Designing a minibinder against a ROK family protein

The target is a ROK family protein from Candidatus Acetothermia bacterium.

Target sequence: MDFVYFPGSPGVGGGVVSGGRVVWGASGRAGEIGHMVLSPDGPPCRCGKRGCLEAVASGTGIARAAEERLGEGLSAEEVVARARAGDLGARRIAEEACRAFGQGLSIVWELLEPELIVLGGGLTRSWDFLGPMVVEALRKMARGEPRVVLTKLGDDVGLYGAAALPDHFPREWASR

Starting binder: EKTILERYVERIKKLGPGNREEFEEILEEAARELRRSYNGSEEDAIEFVSFIILLINLAKKGFISRARAEEIAEKVLR

Co-folded model of the target and the binder:
Amino acid sequence: MDFVYFPGSPGVGGGVVSGGRVVWGASGRAGEIGHMVLSPDGPPCRCGKRGCLEAVASGTGIARAAEERLGEGLSAEEVVARARAGDLGARRIAEEACRAFGQGLSIVWELLEPELIVLGGGLTRSWDFLGPMVVEALRKMARGEPRVVLTKLGDDVGLYGAAALPDHFPREWASR
Amino acid sequence: EKTILERYVERIKKLGPGNREEFEEILEEAARELRRSYNGSEEDAIEFVSFIILLINLAKKGFISRARAEEIAEKVLR
């Protein structure tokens, strides 16, 4: 089964399976679609570039927009909660993030035509509200019928590997 | 009820550092059970994909090698 995976969490890369095989890329970075530049003059990304999909559409991107535009240190979940309750500023932030996200997914769809687009991380916690906006944006830009599904892993996937760490090495690898 | 993947993830979460061999054996056991139980449903496909995503992320973070991740993934992807 061919698929593309996009995590909702910073620091966790994406993934591609094509032809029944994992696509690693030359340096193991293939499929990190969160760093595709959608807006060259957009917000700073933690990778050092500007306008990455992650910088606009991730939970970190939503929280940054709230700080800059609403003057509040809100989490992405708090922004979504306010958007559900009718706060127009919060709603606009959420809608812009969902449109950018759907745009990014449409690029991946047109490039790879996967059987599934798979999402994880923080977006999955509010998918009932955010999902229709993301899918609508994607379908406006995609030919055919892209299928979007959510993982069951959540956004703590990196913590699952703690057992692989050597006893004597610092745990900051897991937390950094 | 817990899915196959959820049961194995719970076992992994209970392991502490220094348990690399047991960690990798649990991953292999999960791959074999997921493959045996696959019936073509959307639910099973999501579990397959979620397991492969776990392997990709573990390899990208350096918890298992890419070669090891591919070896385990082939038991599911074939």

All structures and binding effects described here are computed, not measured, and may be mistaken.

1. What does K13->I + P17->Y + E42->Y + I56->E do to the starting binder? K13 and E42 form salt bridges with target D156 and R147, P17 grazes the region around target L165, and I56 rests on target G15 and V22. Result: the variant is predicted to bind far worse and is dropped. Its placement is too uncertain to read contacts from, but removing two salt bridges and putting a charge against a nonpolar patch are plausible costs.

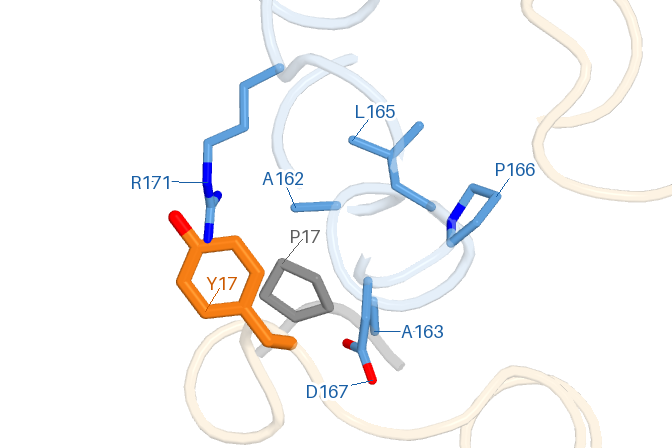
P17->Y laid onto the starting pose near target A163, L165 and P166, with the old side chain gray, the new one orange and target residues blue. Dashes in these pictures mark polar contacts in a single prediction; the text counts only contacts that most of the models share.

2. How does P17->S + N19->R + R20->L + L54->V fare? Just after P17, binder N19 and R20 make backbone hydrogen bonds with target A163, while L54 lies against target Y160. Result: predicted binding is about unchanged, so the starting binder remains the working design. The binder shifts, bringing L20 against target D2 and giving up contacts with target Y160 and A163. The contacts do not explain why this comes out even.

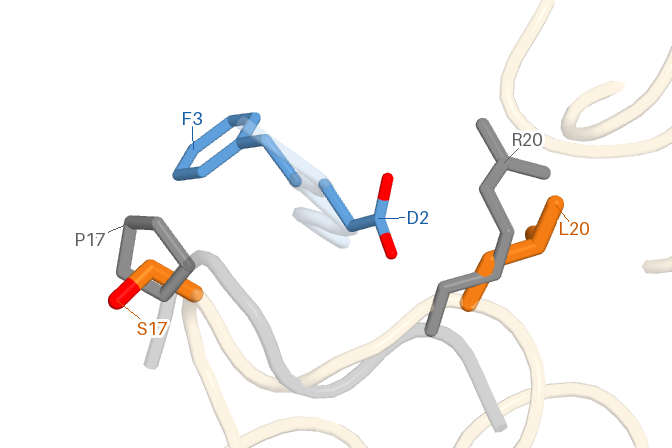
P17->S and R20->L near target D2 and F3, with the old binder laid onto the new pose.

3. What about E70->Q alone? This glutamate in helix 4 hydrogen-bonds to target W24. Result: the variant outperforms in silico and becomes the working design. Q70 keeps that bond, adds one to the backbone of target V22, and touches target R21 and V22. An amide can donate hydrogen bonds as well as accept them, which probably suits this loop backbone better than a carboxylate does.

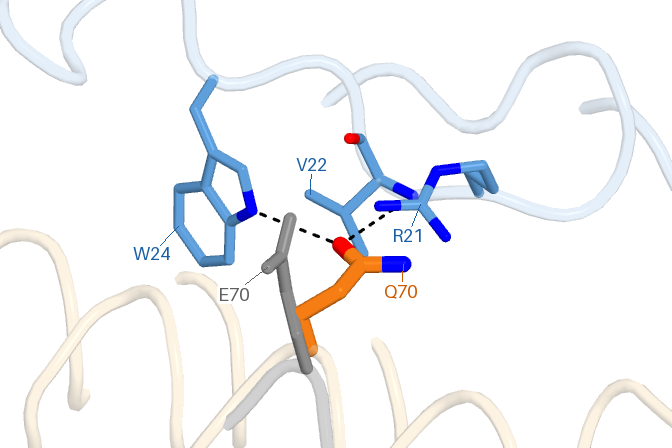
E70->Q beside target R21, V22 and W24.

4. What happens with A45->E + V49->A + S50->D + I53->F, all in helix 3? A45 skims target M1, V49 contacts target F3 and V118, S50 hydrogen-bonds to target T151, and I53 sits on target F3, Y5 and V118. Result: the variant is predicted to bind far better, and all four substitutions carry forward. E45 forms a salt bridge with target R147, and D50 hydrogen-bonds to target Y5, T151 and the K152 backbone. F53 spreads over target Y5, P7, V157 and the V12 to G15 stretch, while A49 meets target F3 and Y5. Glycines leave backbone exposed, which likely suits a flat ring, though no substitution can be credited individually.

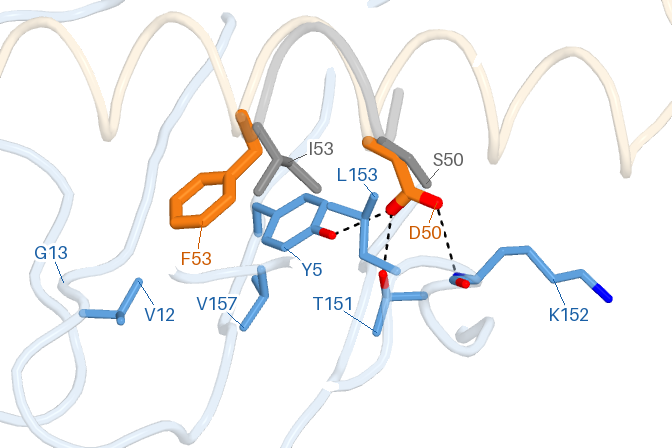
I53->F and S50->D among target Y5, V12, G13, T151, K152 and V157.

5. How does the design respond to A69->K? The alanine, in helix 4, sits against target W24. Result: it underperforms in silico, and alanine stays. K69 touches target V22 and W24, but binder I56 loses W24 and binder K60 loses its bond to the target A30 backbone. The long lysine may crowd its neighbors around the tryptophan.

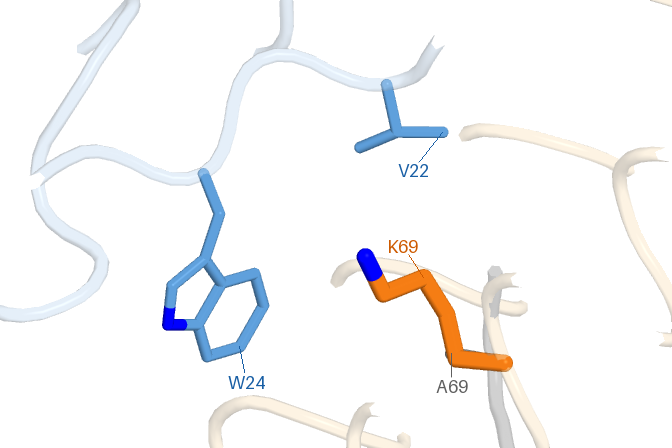
A69->K next to target V22 and W24.

6. What follows from P17->D + N19->F + F53->Y + L54->G? P17 and L54 touch the target only lightly, N19 bonds through its backbone to target A163, and F53 covers the glycine-rich patch. Result: the variant is predicted to bind worse and is set aside. Y53 gains a bond to the target G13 backbone but leaves target V157, and the other new residues make little or no contact. Glycine may destabilize helix 3, although its effect cannot be separated from the rest.

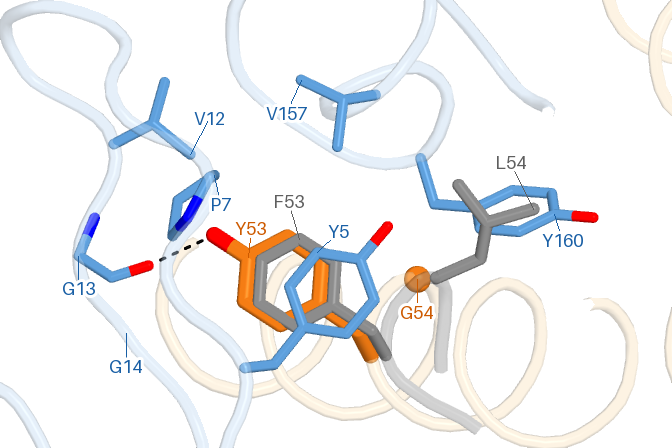
F53->Y and L54->G with target Y5, G13, V157 and Y160.

7. What is the effect of D50->F + L77->V? D50 bonds to target Y5, T151 and K152, and L77, near the binder's end, contacts target V17. Result: this pair underperforms by a wide margin in silico and is not kept. F50 leans on target Y5, L153 and G158, while V77 meets target G20 and bonds through its backbone to target M1. The likely cost is the aspartate's hydrogen bonds, which a phenyl ring cannot replace.

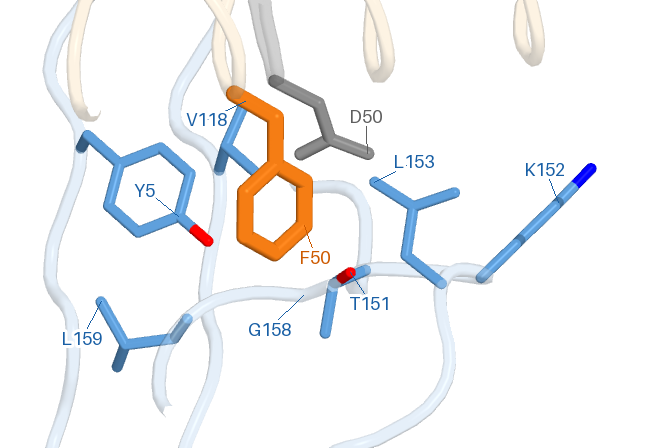
D50->F near target Y5, T151, K152, L153 and G158.

8. Where does E6->Q + K61->Q lead? E6 in helix 1 brushes target K152, and K61 in helix 3 bonds to the target G11 backbone and lies against target Y160. Result: the variant is predicted to bind better and takes over as the working design. Q6 remains peripheral, whereas Q61 bonds to the backbone of target L159, which binder L58 now touches too. A closer fit to that loop is a reasonable explanation, but either substitution could contribute.

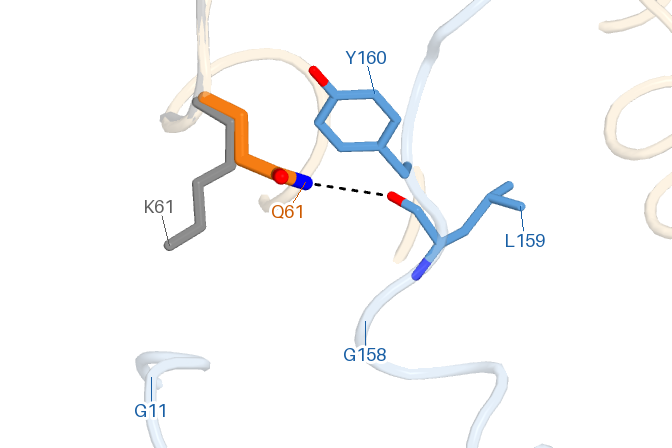
K61->Q with target G11, G158, L159 and Y160.

9. How does D50->T + L58->F + Q61->K + E74->K compare? D50 holds its hydrogen-bond network, L58 and Q61 engage target L159, and E74 pairs with target R21. Result: predicted binding is far worse, and the working design stands. F58 reaches target Y160, but T50 hydrogen-bonds only to target T151, K61 lacks the backbone bond, and K74 puts a positive charge beside target R21. Lost bonds and repulsion probably add up.

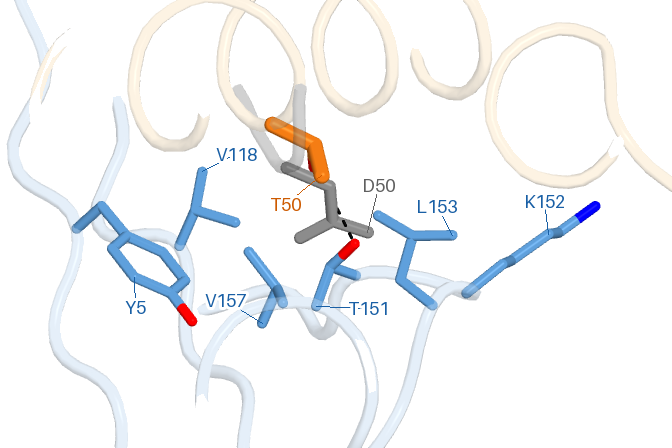
D50->T beside target Y5, T151, K152 and L153.

10. What does E45->L + R66->Q bring? E45 pairs with target R147, while R66 in helix 4 contacts target W24 and G28 and bonds to the target G25 backbone. Result: in silico, the variant underperforms heavily and is discarded. The binder repositions, leaving L45 with only target M1 and Q66 with only target W24. Each substitution removes a polar interaction, so either loss might be responsible.

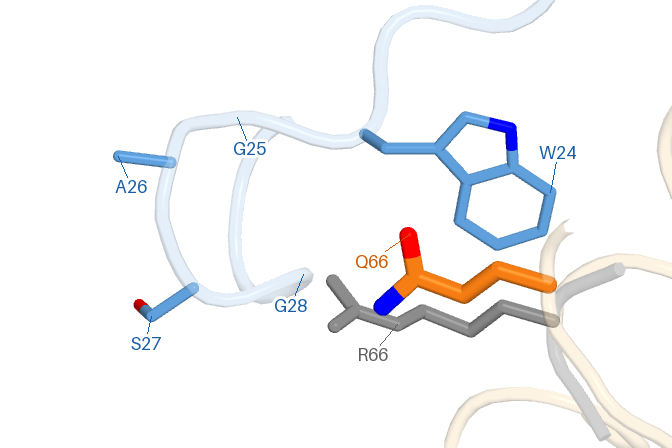
R66->Q along the target loop from W24 to G28.

11. What comes of F53->L + F63->Y? F53 lies over the glycine-rich patch, and loop residue F63 nestles among target Y160, G161, A164 and L165. Result: the variant is predicted to bind worse, so both phenylalanines stay. In a shifted pose, L53 no longer reaches target V12, G13 or G15, and Y63 sits on target L165 and P166. Leucine may cover too little surface, or the added hydroxyl may fit poorly where F63 sits.

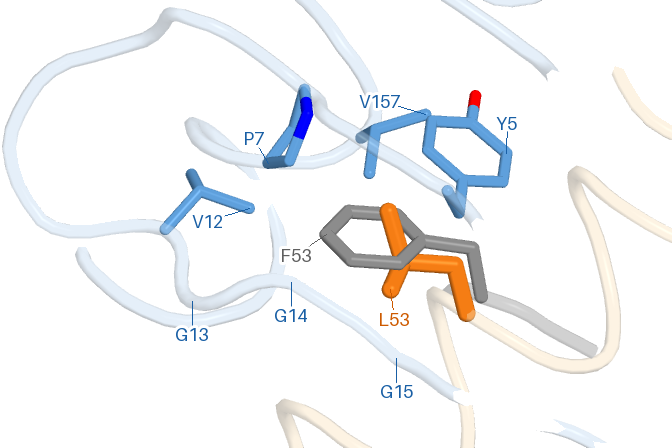
F53->L with target Y5, P7, V12 to G15 and V157.

12. How about E42->M + A49->M + F53->S + L54->A? Along helix 3, E42 pairs with target R147, A49 touches target F3 and Y5, F53 covers its patch, and L54 contacts target L153, V157 and L159. Result: it is predicted to bind far worse and goes no further. The binder moves, and M49 reaches target M1, F3, L116 and V118. However, S53 retains only target Y5, and M42 and A54 hardly make contact. Shrinking two central hydrophobic residues while losing a salt bridge likely outweighs any gain.

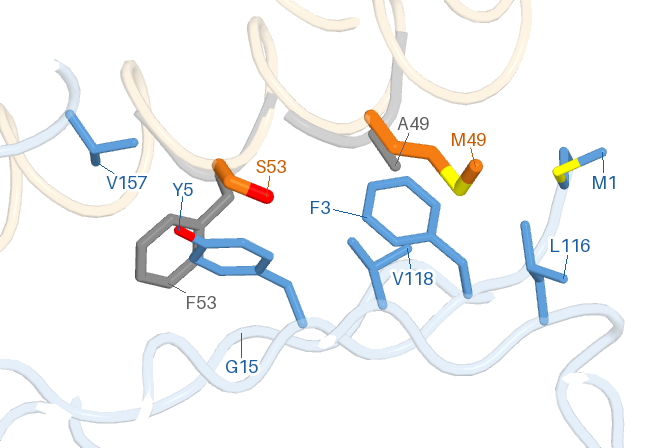
F53->S and A49->M near target M1, F3, Y5, L116 and V118.

13. What happens under L15->M + D50->E + F53->V + L77->V? L15 touches target A163, D50 and F53 both meet target Y5 and their surrounding sites, and L77 rests on target M1 and V17. Result: the variant greatly underperforms in silico and is rejected. With the binder displaced, M15 meets target H168 and F169, and V77 meets target M1 and G20. E50 still bonds around target T151 but not to Y5, the only target residue V53 rests on. Glutamate may be too long and valine too small, though neither is tested alone.

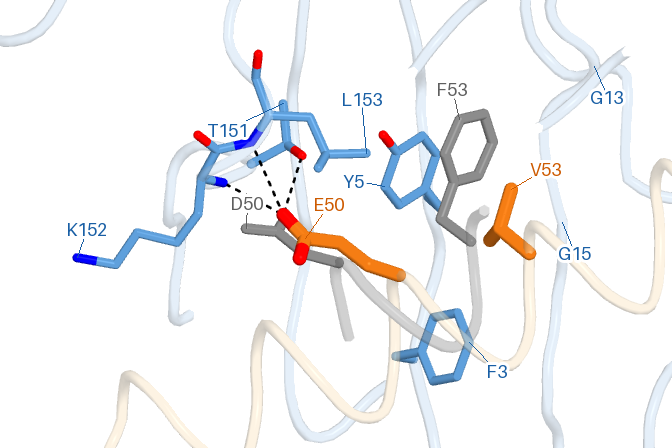
D50->E and F53->V with target Y5, G13, T151, K152 and L153.

14. What does R66->Q + L77->Q do? R66 engages target W24, G25 and G28, and L77 lies on target M1 and V17. Result: the variant is roughly level in silico, and the working design is retained. Q66 keeps only target W24, and Q77 bonds to the target M1 backbone. Since R66->Q is tolerated here, E45->L looks the likelier cause of the drop in variant 10, unless Q77 compensates.

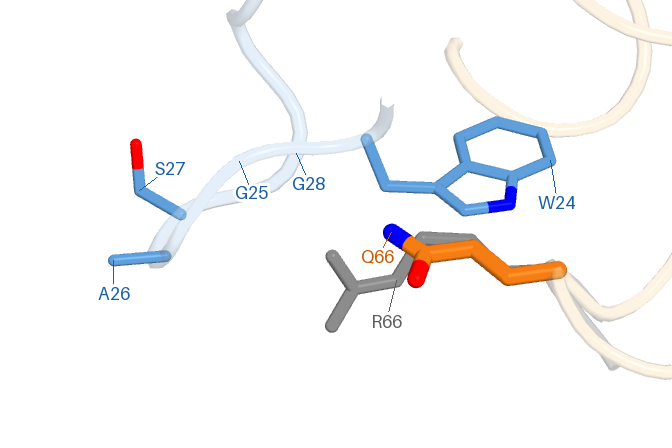
R66->Q beside target W24, G25 and G28.

15. How does E45->I + I46->V turn out? E45 touches target M1 and pairs with target R147, while I46 contacts target V149 and K152. Result: far worse binding is predicted, and neither substitution is adopted. I45 keeps only target M1, V46 adds target T151 to the old contacts, and a change of pose separates binder K13 from target D156. As in variant 10, losing the salt bridge at position 45 is the probable cost.

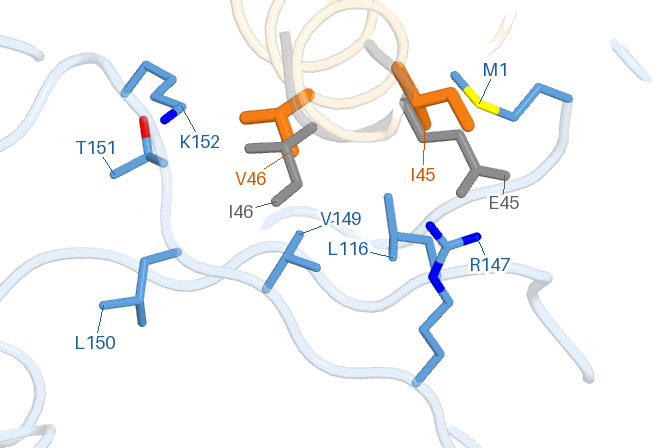
I46->V and E45->I near target M1, R147, V149, T151 and K152.

16. What does D50->I do by itself? The aspartate hydrogen-bonds to target Y5, T151 and the K152 backbone, and touches target L153. Result: the variant underperforms sharply in silico, so D50 stays. I50 contacts only target T151, and the whole binder shifts. This isolates position 50 and suggests that nonpolar bulk cannot stand in for a carboxylate accepting bonds from two hydroxyls and a backbone amide.

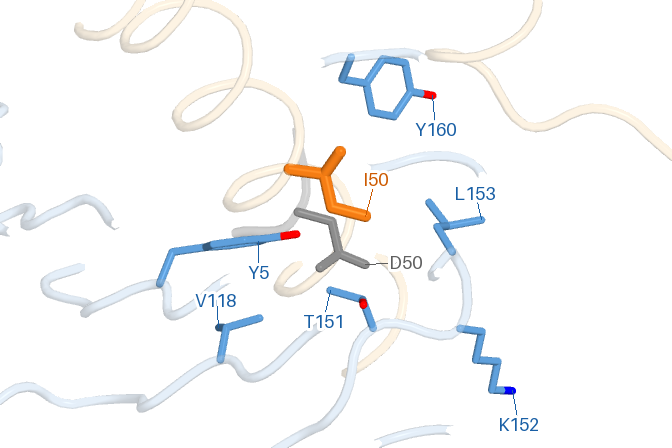
D50->I with target Y5, T151, K152 and L153.

17. What about K60->Q? This helix 3 lysine pairs with target E32 and bonds to the backbones of target G14 and A30. Result: predicted binding is much the same, and the working design keeps lysine. Q60 trades those interactions for a bond to the target G28 backbone. The lysine's contacts may do little more than repay the cost of removing water from its charge.

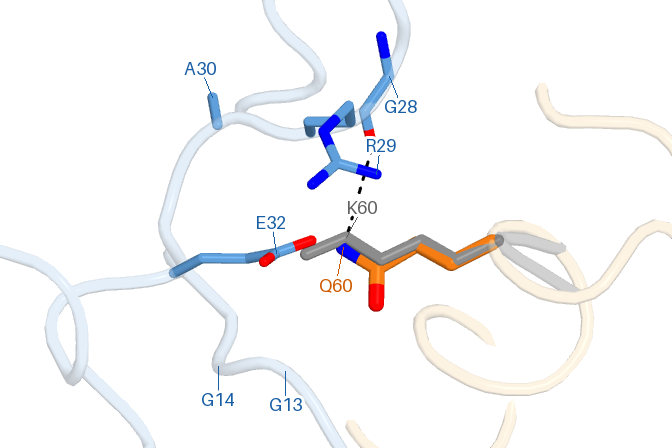
K60->Q among target G14, G28, A30 and E32.

18. How does Q6->M + F48->M + L54->N + E74->M perform? Q6 and F48 graze target K152 and M1, L54 sits against target L153, V157 and L159, and E74 pairs with target R21. Result: the variant is predicted to bind worse and is left behind. In an altered pose, M6 and M48 settle on target L153 and M1, N54 bonds to the backbones of target V157 and G161, and M74 makes scant contact. These gains may not repay the lost leucine packing and salt bridge.

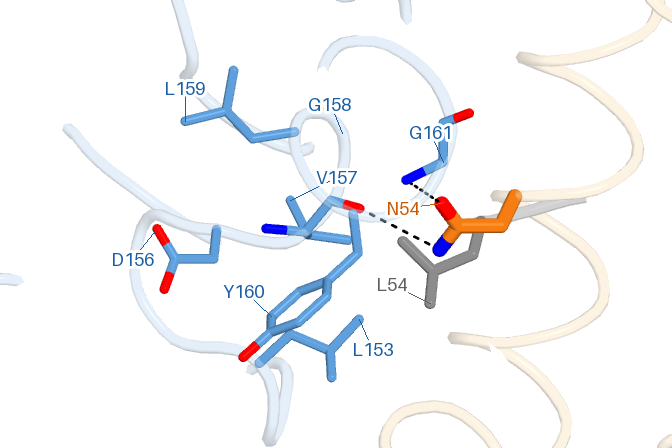
L54->N near target L153, V157, L159 and G161.

The best design overall is variant 8, which is predicted to bind far better than the start and has a confidently modelled interface. It carries E6->Q + A45->E + V49->A + S50->D + I53->F + K61->Q + E70->Q.

Final binder: EKTILQRYVERIKKLGPGNREEFEEILEEAARELRRSYNGSEEDEIEFADFIFLLINLAKQGFISRARAQEIAEKVLR

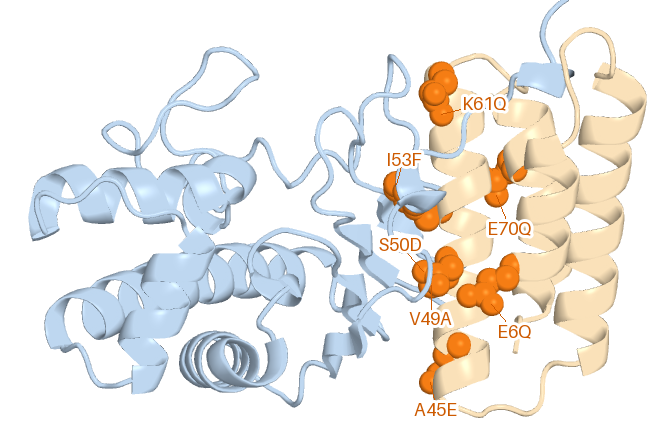
The final complex, with the target pale blue, the binder pale orange and side chains that differ from the start as orange spheres.

What does this target want from a binder? The predictions favor an interface centered on binder helix 3. The clearest preference is aspartate at 50, hydrogen-bonding to target Y5, T151 and K152. Phenylalanine at 53 over the glycine-rich patch and glutamate at 45 facing target R147 also appear favored, though that evidence comes from combined substitutions. In helix 4, the predictions prefer alanine to lysine at 69 and glutamine to glutamate at 70, beside target V22 and W24. Binder L54, Q61 and F63 along target V157 to L165, and binder E74 opposite target R21, have more tentative support.

The predictions argue against nonpolar residues at 45 or 50, smaller side chains at 53 and, probably, a positive charge near target R21. Binder positions 60, 66 and 77 look more forgiving, accepting glutamine with little predicted change.